Researcher: The target is a polymerase nucleotidyl transferase domain-containing protein from unclassified Thermoplasmatales: MDIFLENDLKRLRYLKNYEKVAESVKAICLKHDSKARVILFGSVLRGNWTGDSDIDLLVILQAPAAKDRITVDVWRKIEAPVEIHFSSEEMFKNWYMKFLDVYSEI

The starting design is a 92-residue minibinder: MTPFERFKRIRRRAFRALRALGYSELPRILGESFGPADEASEGADGGGGGEPVEATVRIDDPEKDRLVIVRVVLDPETDDDAVARRIVEALQ

Co-folded model of the target and the binder:
């Protein structure tokens, strides 16, 4: 068994436990913006994910300056395959929502 | 195709190019945010709710142990390979 298979199995474990991963990311976000909202969407929620999938999270911030601090903390603390998309409340309402078919606020 | 799906395609192309250049440890793309092309300068307009055509991409670069922030244009006419090259160039 090579090291790439071991990494693939680790990714599958995170993808199966995507709710825990999302909660960990939300805790990081709230540290830097106490009013942050975190929305899970994408293939993990639809149930059609593959080994190449990410855990897609839309993070709605009131404090745009928090983006970089959240990114640093995710980089240091989150091993899971997450993809984070930052938005203001207005951009979420006016643009992102039209691309979300199934989503769940954490 | 949603902007999320388009960006994942661009990411795959950037990673393929990095692998061809001999990178043994590929960077992680940690996130992106979409906005108007001049979001950093904060124009007054308002306006009309223009289509977001730019993405700010946040990349973990393990080779140089840094975070790299890249702004790329993603309007419908932009070539995905050109965007992928911009990401690769930002990491070199």
């Amino acid at each position: 068994m090579d090291i790439f298979l071991e990494n693939d199995l680790k990714r599958l474990r995170y993808l199966k436990n995507y709710e825990k991963v999302a909660e960990s990311v939300k805790a990081i976000c709230l540290k830097h913006d106490s009013k942050a909202r975190v929305i899970l969407f994408g293939s993990v929620l639809r149930g059609n994910w593959t080994g190449d999938s990410d855990i897609d999270l839309l993070v709605i911030l009131q404090a745009p300056a928090a983006k970089d601090r959240i990114t640093v903390d995710v980089w240091r603390k989150i091993e899971a395959p997450v993809e984070i998309h930052f938005s203001s409340e207005e951009m979420f309402k006016n643009w992102y929502m039209k691309f979300l078919d199934v989503y769940s606020e954490i | 195709m949603t902007p999320f799906e388009r960006f994942k395609r661009i990411r795959r192309r950037a990673f393929r190019a990095l692998r061809a250049l001999g990178y043994s440890e590929l960077p992680r793309i940690l996130g992106e945010s979409f906005g108007p092309a001049d979001e950093a300068s904060e124009g007054a307009d308002g306006g009309g709710g223009g289509e977001p055509v730019e993405a700010t991409v946040r990349i973990d670069d393990p080779e140089k142990d840094r975070l790299v922030i890249v702004r790329v244009v993603l309007d419908p006419e932009t070539d995905d390979d050109a965007v992928a090259r911009r990401i690769v160039e930002a990491l070199q």

Where does it sit?

Modeller: Its first helix faces the target's acidic D54, D56 and E83 and an aromatic patch including F41, W95, Y96 and F99. Its first strand pairs with the target strand from I84 to F86, beside a target helix bearing K67, D68, T71 and W75. All structures and binding outcomes here are computed, not measured. The parent means the best design so far, and substitutions are always in the binder.

Researcher: G35, in the first strand, grazes target M91. What does G35D do to binding?

Modeller: It impairs predicted binding, so the parent stays. Aspartate grazes M91 too, which leaves the decline unexplained.

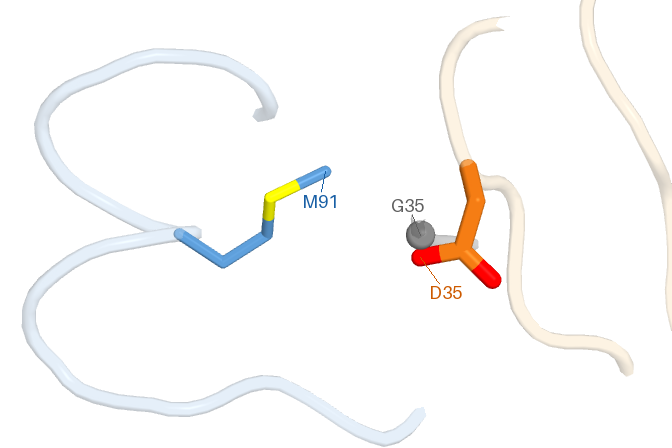
G35D beside target M91, with the old side chain gray, the new one orange and target residues blue. Dashes in these pictures mark polar contacts in a single prediction; some don't hold up in repeat predictions, and the text doesn't count them.

Researcher: P3, in the first helix, rests on target W95 and F99. If we make P3I, do we lose affinity?

Modeller: Yes, predicted affinity falls sharply, and no reliable pose emerges. Isoleucine is also nonpolar, so proline's compact ring or its shaping of the helix start probably matters.

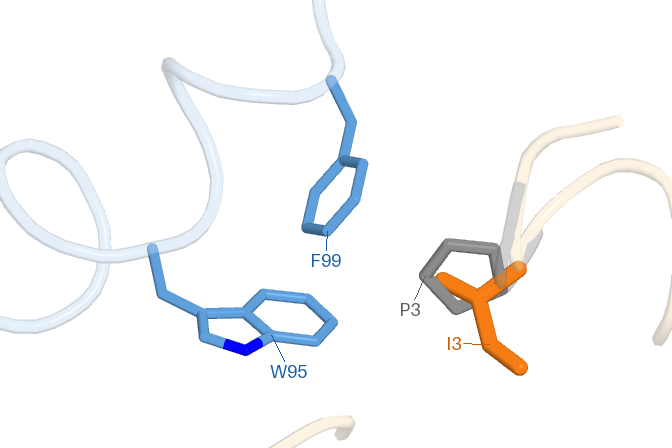
P3I with target W95 and F99.

Researcher: In that helix, F7 brushes target E83, and K8 forms salt bridges with target D54, D56 and E83. Are F7H and K8N a good idea?

Modeller: A very bad one by prediction, with no dependable placement. Neutral asparagine cannot replace those salt bridges, though F7H may contribute.

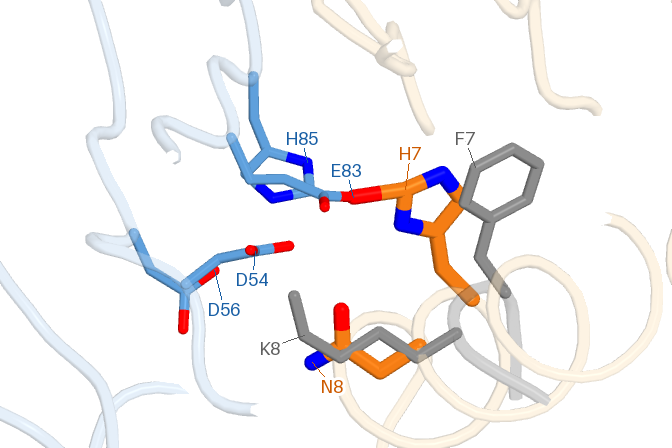
K8N and F7H with target D54, D56, E83 and H85.

Researcher: What about F4Y, K8Y and P36M? Besides K8's bridges, helix residue F4 lies against target F41, H85 and Y96, and strand residue P36 skims target M91.

Modeller: Predicted binding is greatly impaired, and the pose is uncertain. The lysine's charge is gone again, but this variant cannot apportion blame.

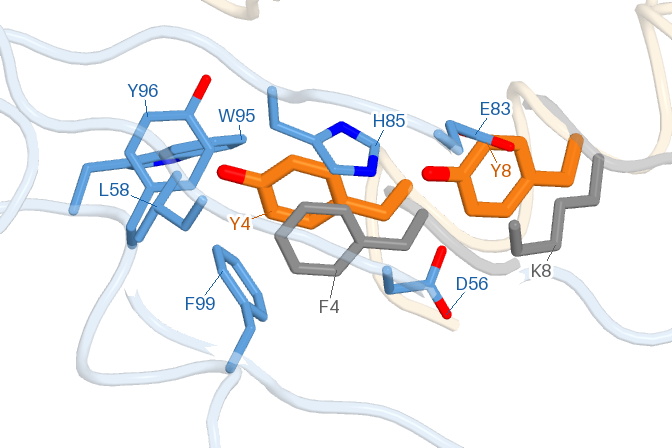
F4Y and K8Y laid onto the parent's pose, near target D56, E83, H85, W95, Y96 and F99.

Researcher: R58, in the second strand, bridges to target D68 and touches T71, close to the target's positive K67. Does R58L cost affinity?

Modeller: No, we gain predicted affinity, and this becomes the parent. Leucine only grazes T71, while binder F4 gains target W95 and binder E5 bridges to target R46. Relieving repulsion from K67 may outweigh the lost salt bridge.

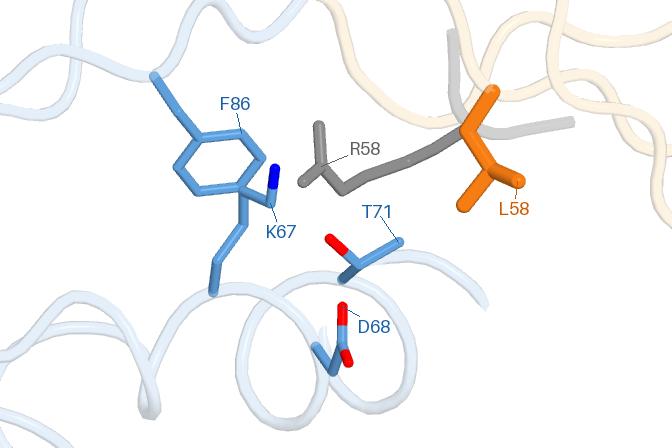
R58L with target K67, D68, T71 and F86.

Researcher: V53, in the same strand, sits against target W95. Is V53L good or bad?

Modeller: Bad; modelled binding drops steeply. Leucine still meets W95, and binder L58 settles against target T71, but F4's and E5's new contacts vanish, as does binder R28's with target W75. The larger side chain may nudge its neighbours out of place.

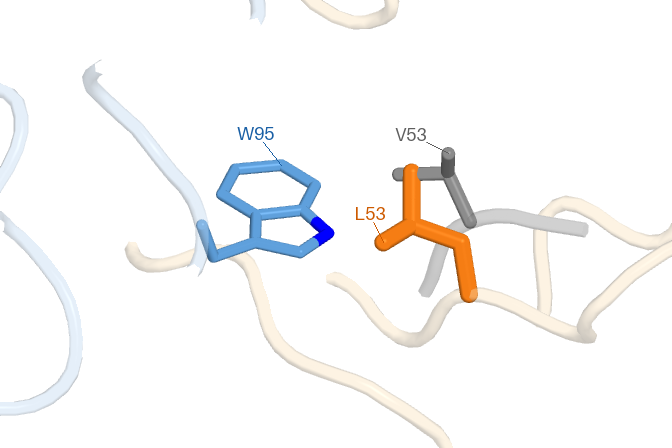
V53L with target W95.

Researcher: A17, in the first helix, has no lasting target contact. What does A17R do?

Modeller: It leaves predicted binding about unchanged and is not kept. Arginine finds no steady partner either.

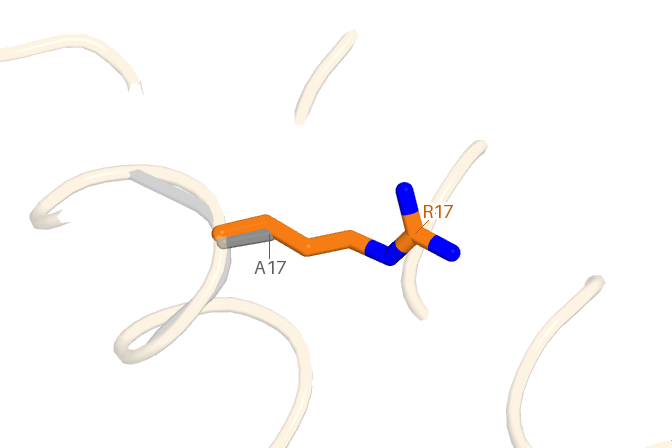
A17R, with no target residue close enough to draw.

Researcher: L30, in the first strand, leans on target T71 and W75. Loop residue G48 and second-strand T56 have no steady contacts. Do we lose affinity with L30N, G48V and T56D?

Modeller: Yes, heavily, in the prediction. N30 only skims target W75, V82 and E83. The first strand gains hydrogen bonds, but binder K8 loses its bridges to target D54 and E83. Those losses may matter more, though no single substitution can be blamed.

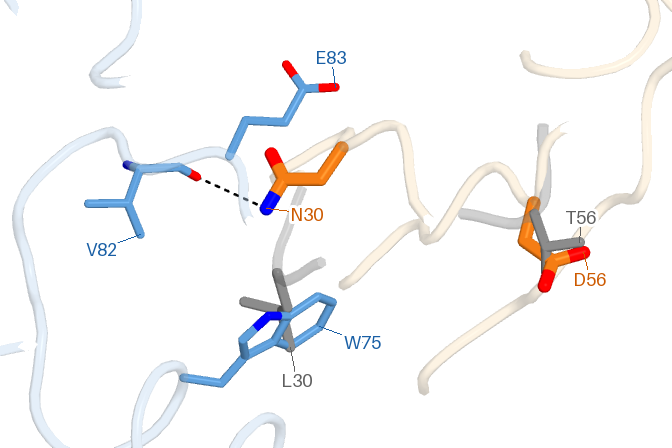
L30N and T56D near target W75, V82 and E83, with the old binder laid onto the new pose.

Researcher: G35 now brushes target M91 and W95, and G48 has no steady partner. Is G35D with G48V a good idea?

Modeller: No, predicted binding drops greatly, with no trustworthy pose. Replacing glycines may strain the backbone, but the contacts give no explanation.

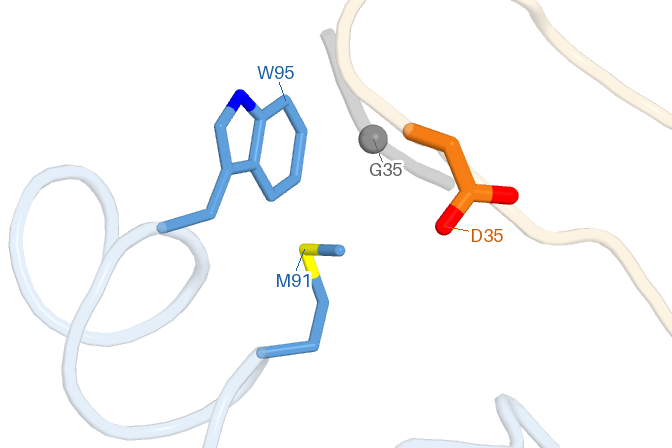
G35D laid onto the parent's pose, with target M91 and W95.

Researcher: Helix residue R11 bridges to target D54 and E83. In the first strand, R28 touches target W75 and hydrogen-bonds to the backbone of I78, while S33 bonds to that of target F86. Explain what R11V, R28Q and S33D do.

Modeller: They severely impair predicted binding, leaving the pose unresolved. Removing arginines and adding an aspartate makes the binder more negative, which probably suits this acidic site poorly. Their separate effects are unknown.

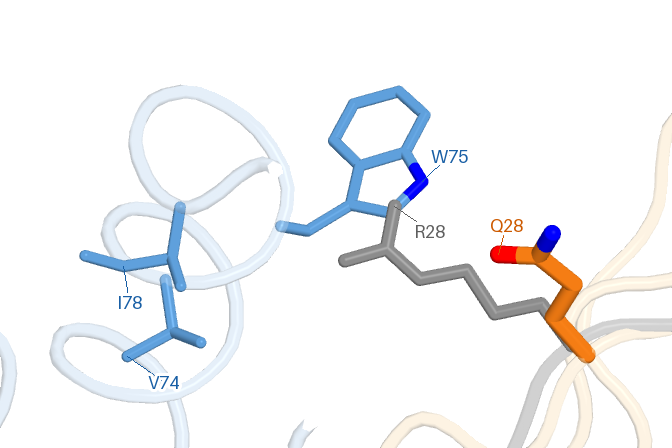
R28Q laid onto the parent's pose, with target V74, W75 and I78.

Researcher: F34, in the first strand, nestles against target H85, W95 and Y96, with a backbone hydrogen bond to Y96. Does F34L, with G48V in the noncontacting loop position, lose affinity?

Modeller: Yes, predicted affinity falls a long way. Leucine keeps W95 and the backbone bond but loses the packing on H85 and Y96, and binder F4 leaves W95. The aromatic ring probably fills this space better, though G48V clouds the comparison.

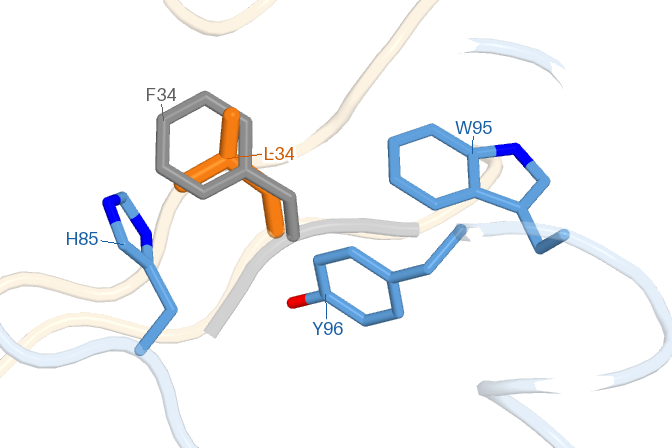
F34L with target H85, W95 and Y96.

Researcher: Loop residue E51 forms a salt bridge with target K98. Is E51V good or bad?

Modeller: Very bad for modelled binding. Valine has no steady contact, binder F4 loses target W95, and binder L30 loses target T71. The bridge may help position this parent.

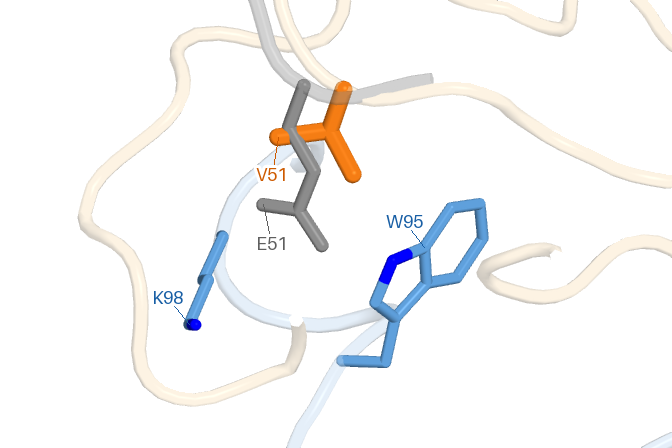
E51V with target W95 and K98.

Researcher: G31, in the first strand, grazes target I84 and F86. What does G31A do together with G48V and E51V, at the free loop position and the bridge to target K98?

Modeller: They enhance predicted binding, and all three enter the parent. A31 packs against F86, while neither valine holds a contact. Alanine's methyl may fill a small gap and steady the strand, but it is not tested alone. Evidently the K98 bridge is dispensable in this combination.

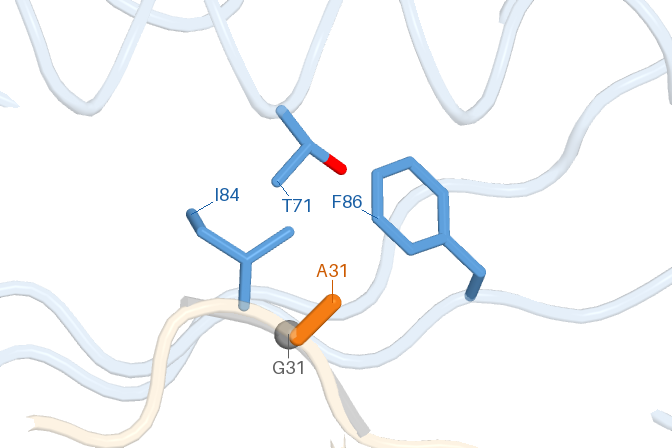
G31A with target T71, I84 and F86.

Researcher: K8 still bridges to target D54, D56 and E83. Do we lose affinity with K8Y alone?

Modeller: Yes, predicted affinity plunges, and no convincing pose remains. This isolates position 8: the acidic cluster seems to need a positive charge, which neither tyrosine nor asparagine supplies.

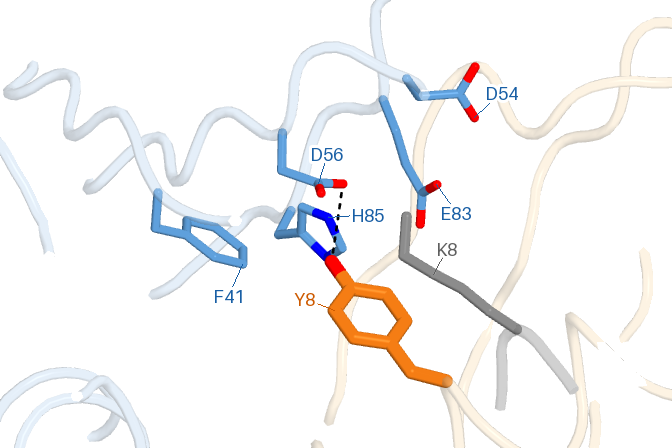
K8Y with target F41, D54, D56, E83 and H85.

Researcher: L30 now rests on target W75, and G35 skims target M91 and W95. Are L30N and G35D a good idea?

Modeller: Yes, predicted affinity rises, and both are carried forward. N30 touches target T71 and W75 and hydrogen-bonds to the I84 backbone, while D35 keeps glycine's light contacts. Binder A31 gains a backbone bond to target H85, although binder P3 and F4 leave target W95. Better strand pairing may explain the gain. Both substitutions appear in earlier unfavorable variants, so context seems to matter.

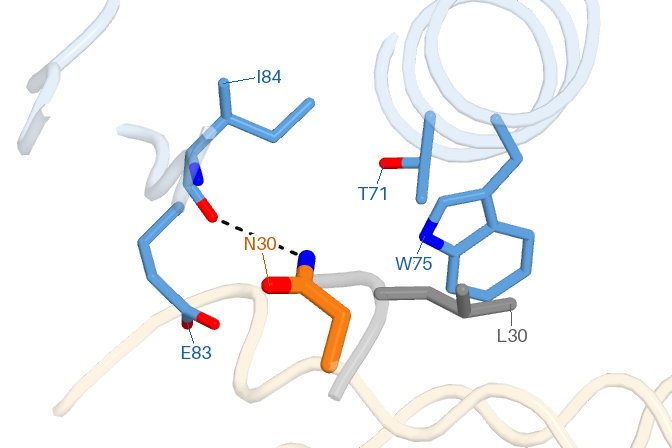
L30N with target T71, W75, E83 and I84.

Researcher: T2, just before the first helix, brushes target F99, R11 bridges to target E83, and L58 now lies against target D68, T71 and W75. What do T2Y, R11F and L58T do?

Modeller: They greatly impair predicted binding, and the pose shifts. Y2 packs against F99, but F11 has no steady partner and T58 keeps only T71. Binder K8 also loses its bridge to target D54. Lost charge and reduced packing could both contribute.

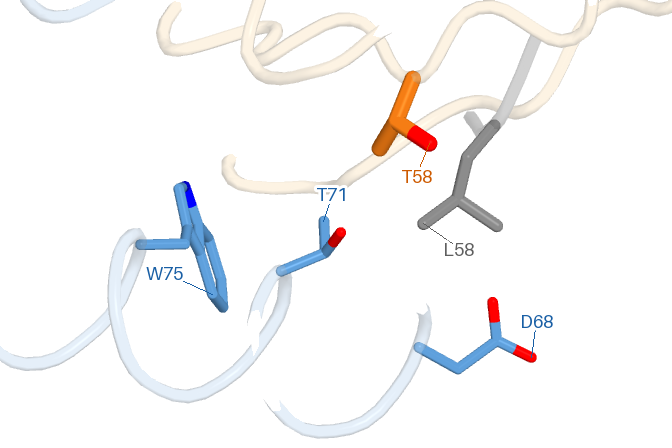
L58T with target D68, T71 and W75.

Researcher: Does L58N alone, at that same contact with target D68, T71 and W75, cost affinity?

Modeller: Yes, predicted affinity falls, so the parent stays. Asparagine only grazes W75, and binder N30 loses that residue. A new bridge from binder E32 to target K67 apparently cannot compensate. Leucine's nonpolar bulk probably suits this helix face better.

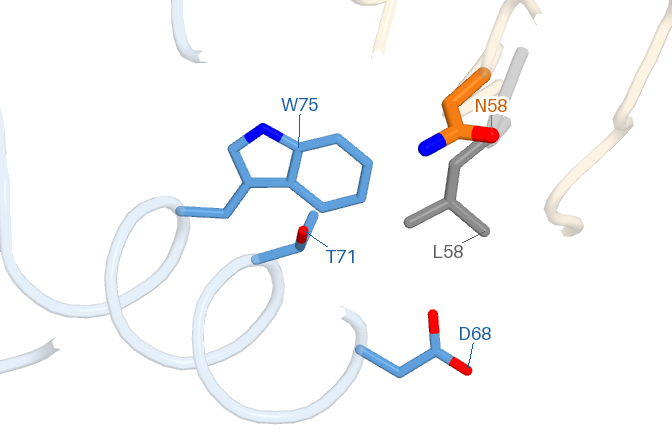
L58N with target D68, T71 and W75.

Researcher: Which design is best overall?

Modeller: The one carrying L30N, G31A, G35D, G48V, E51V and R58L, predicted to bind far better than the start, with a confidently modelled interface: MTPFERFKRIRRRAFRALRALGYSELPRINAESFDPADEASEGADGGVGGVPVEATVLIDDPEKDRLVIVRVVLDPETDDDAVARRIVEALQ

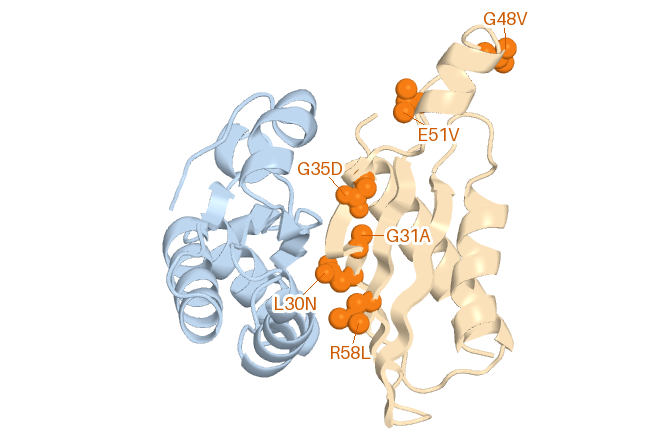
The final complex, with the target pale blue, the binder pale orange and side chains that differ from the start as orange spheres.

Researcher: What does this target want from a binder?

Modeller: The predictions favor positive side chains facing its acidic cluster, most clearly binder K8 and probably R11. Against its aromatic patch, they favor the binder's compact P3 and V53, with rings retained at F4 and F34, though those rings are only changed in combinations. Along its I84 to F86 strand, they favor backbone pairing through binder E32, supported in this design by N30 and a small A31. Against its T71 and W75, they favor leucine at binder position 58 over arginine or asparagine.

They argue against removing the charge at binder position 8, enlarging positions 3 or 53, or making G35D or E51V alone, since those two succeed only alongside other substitutions.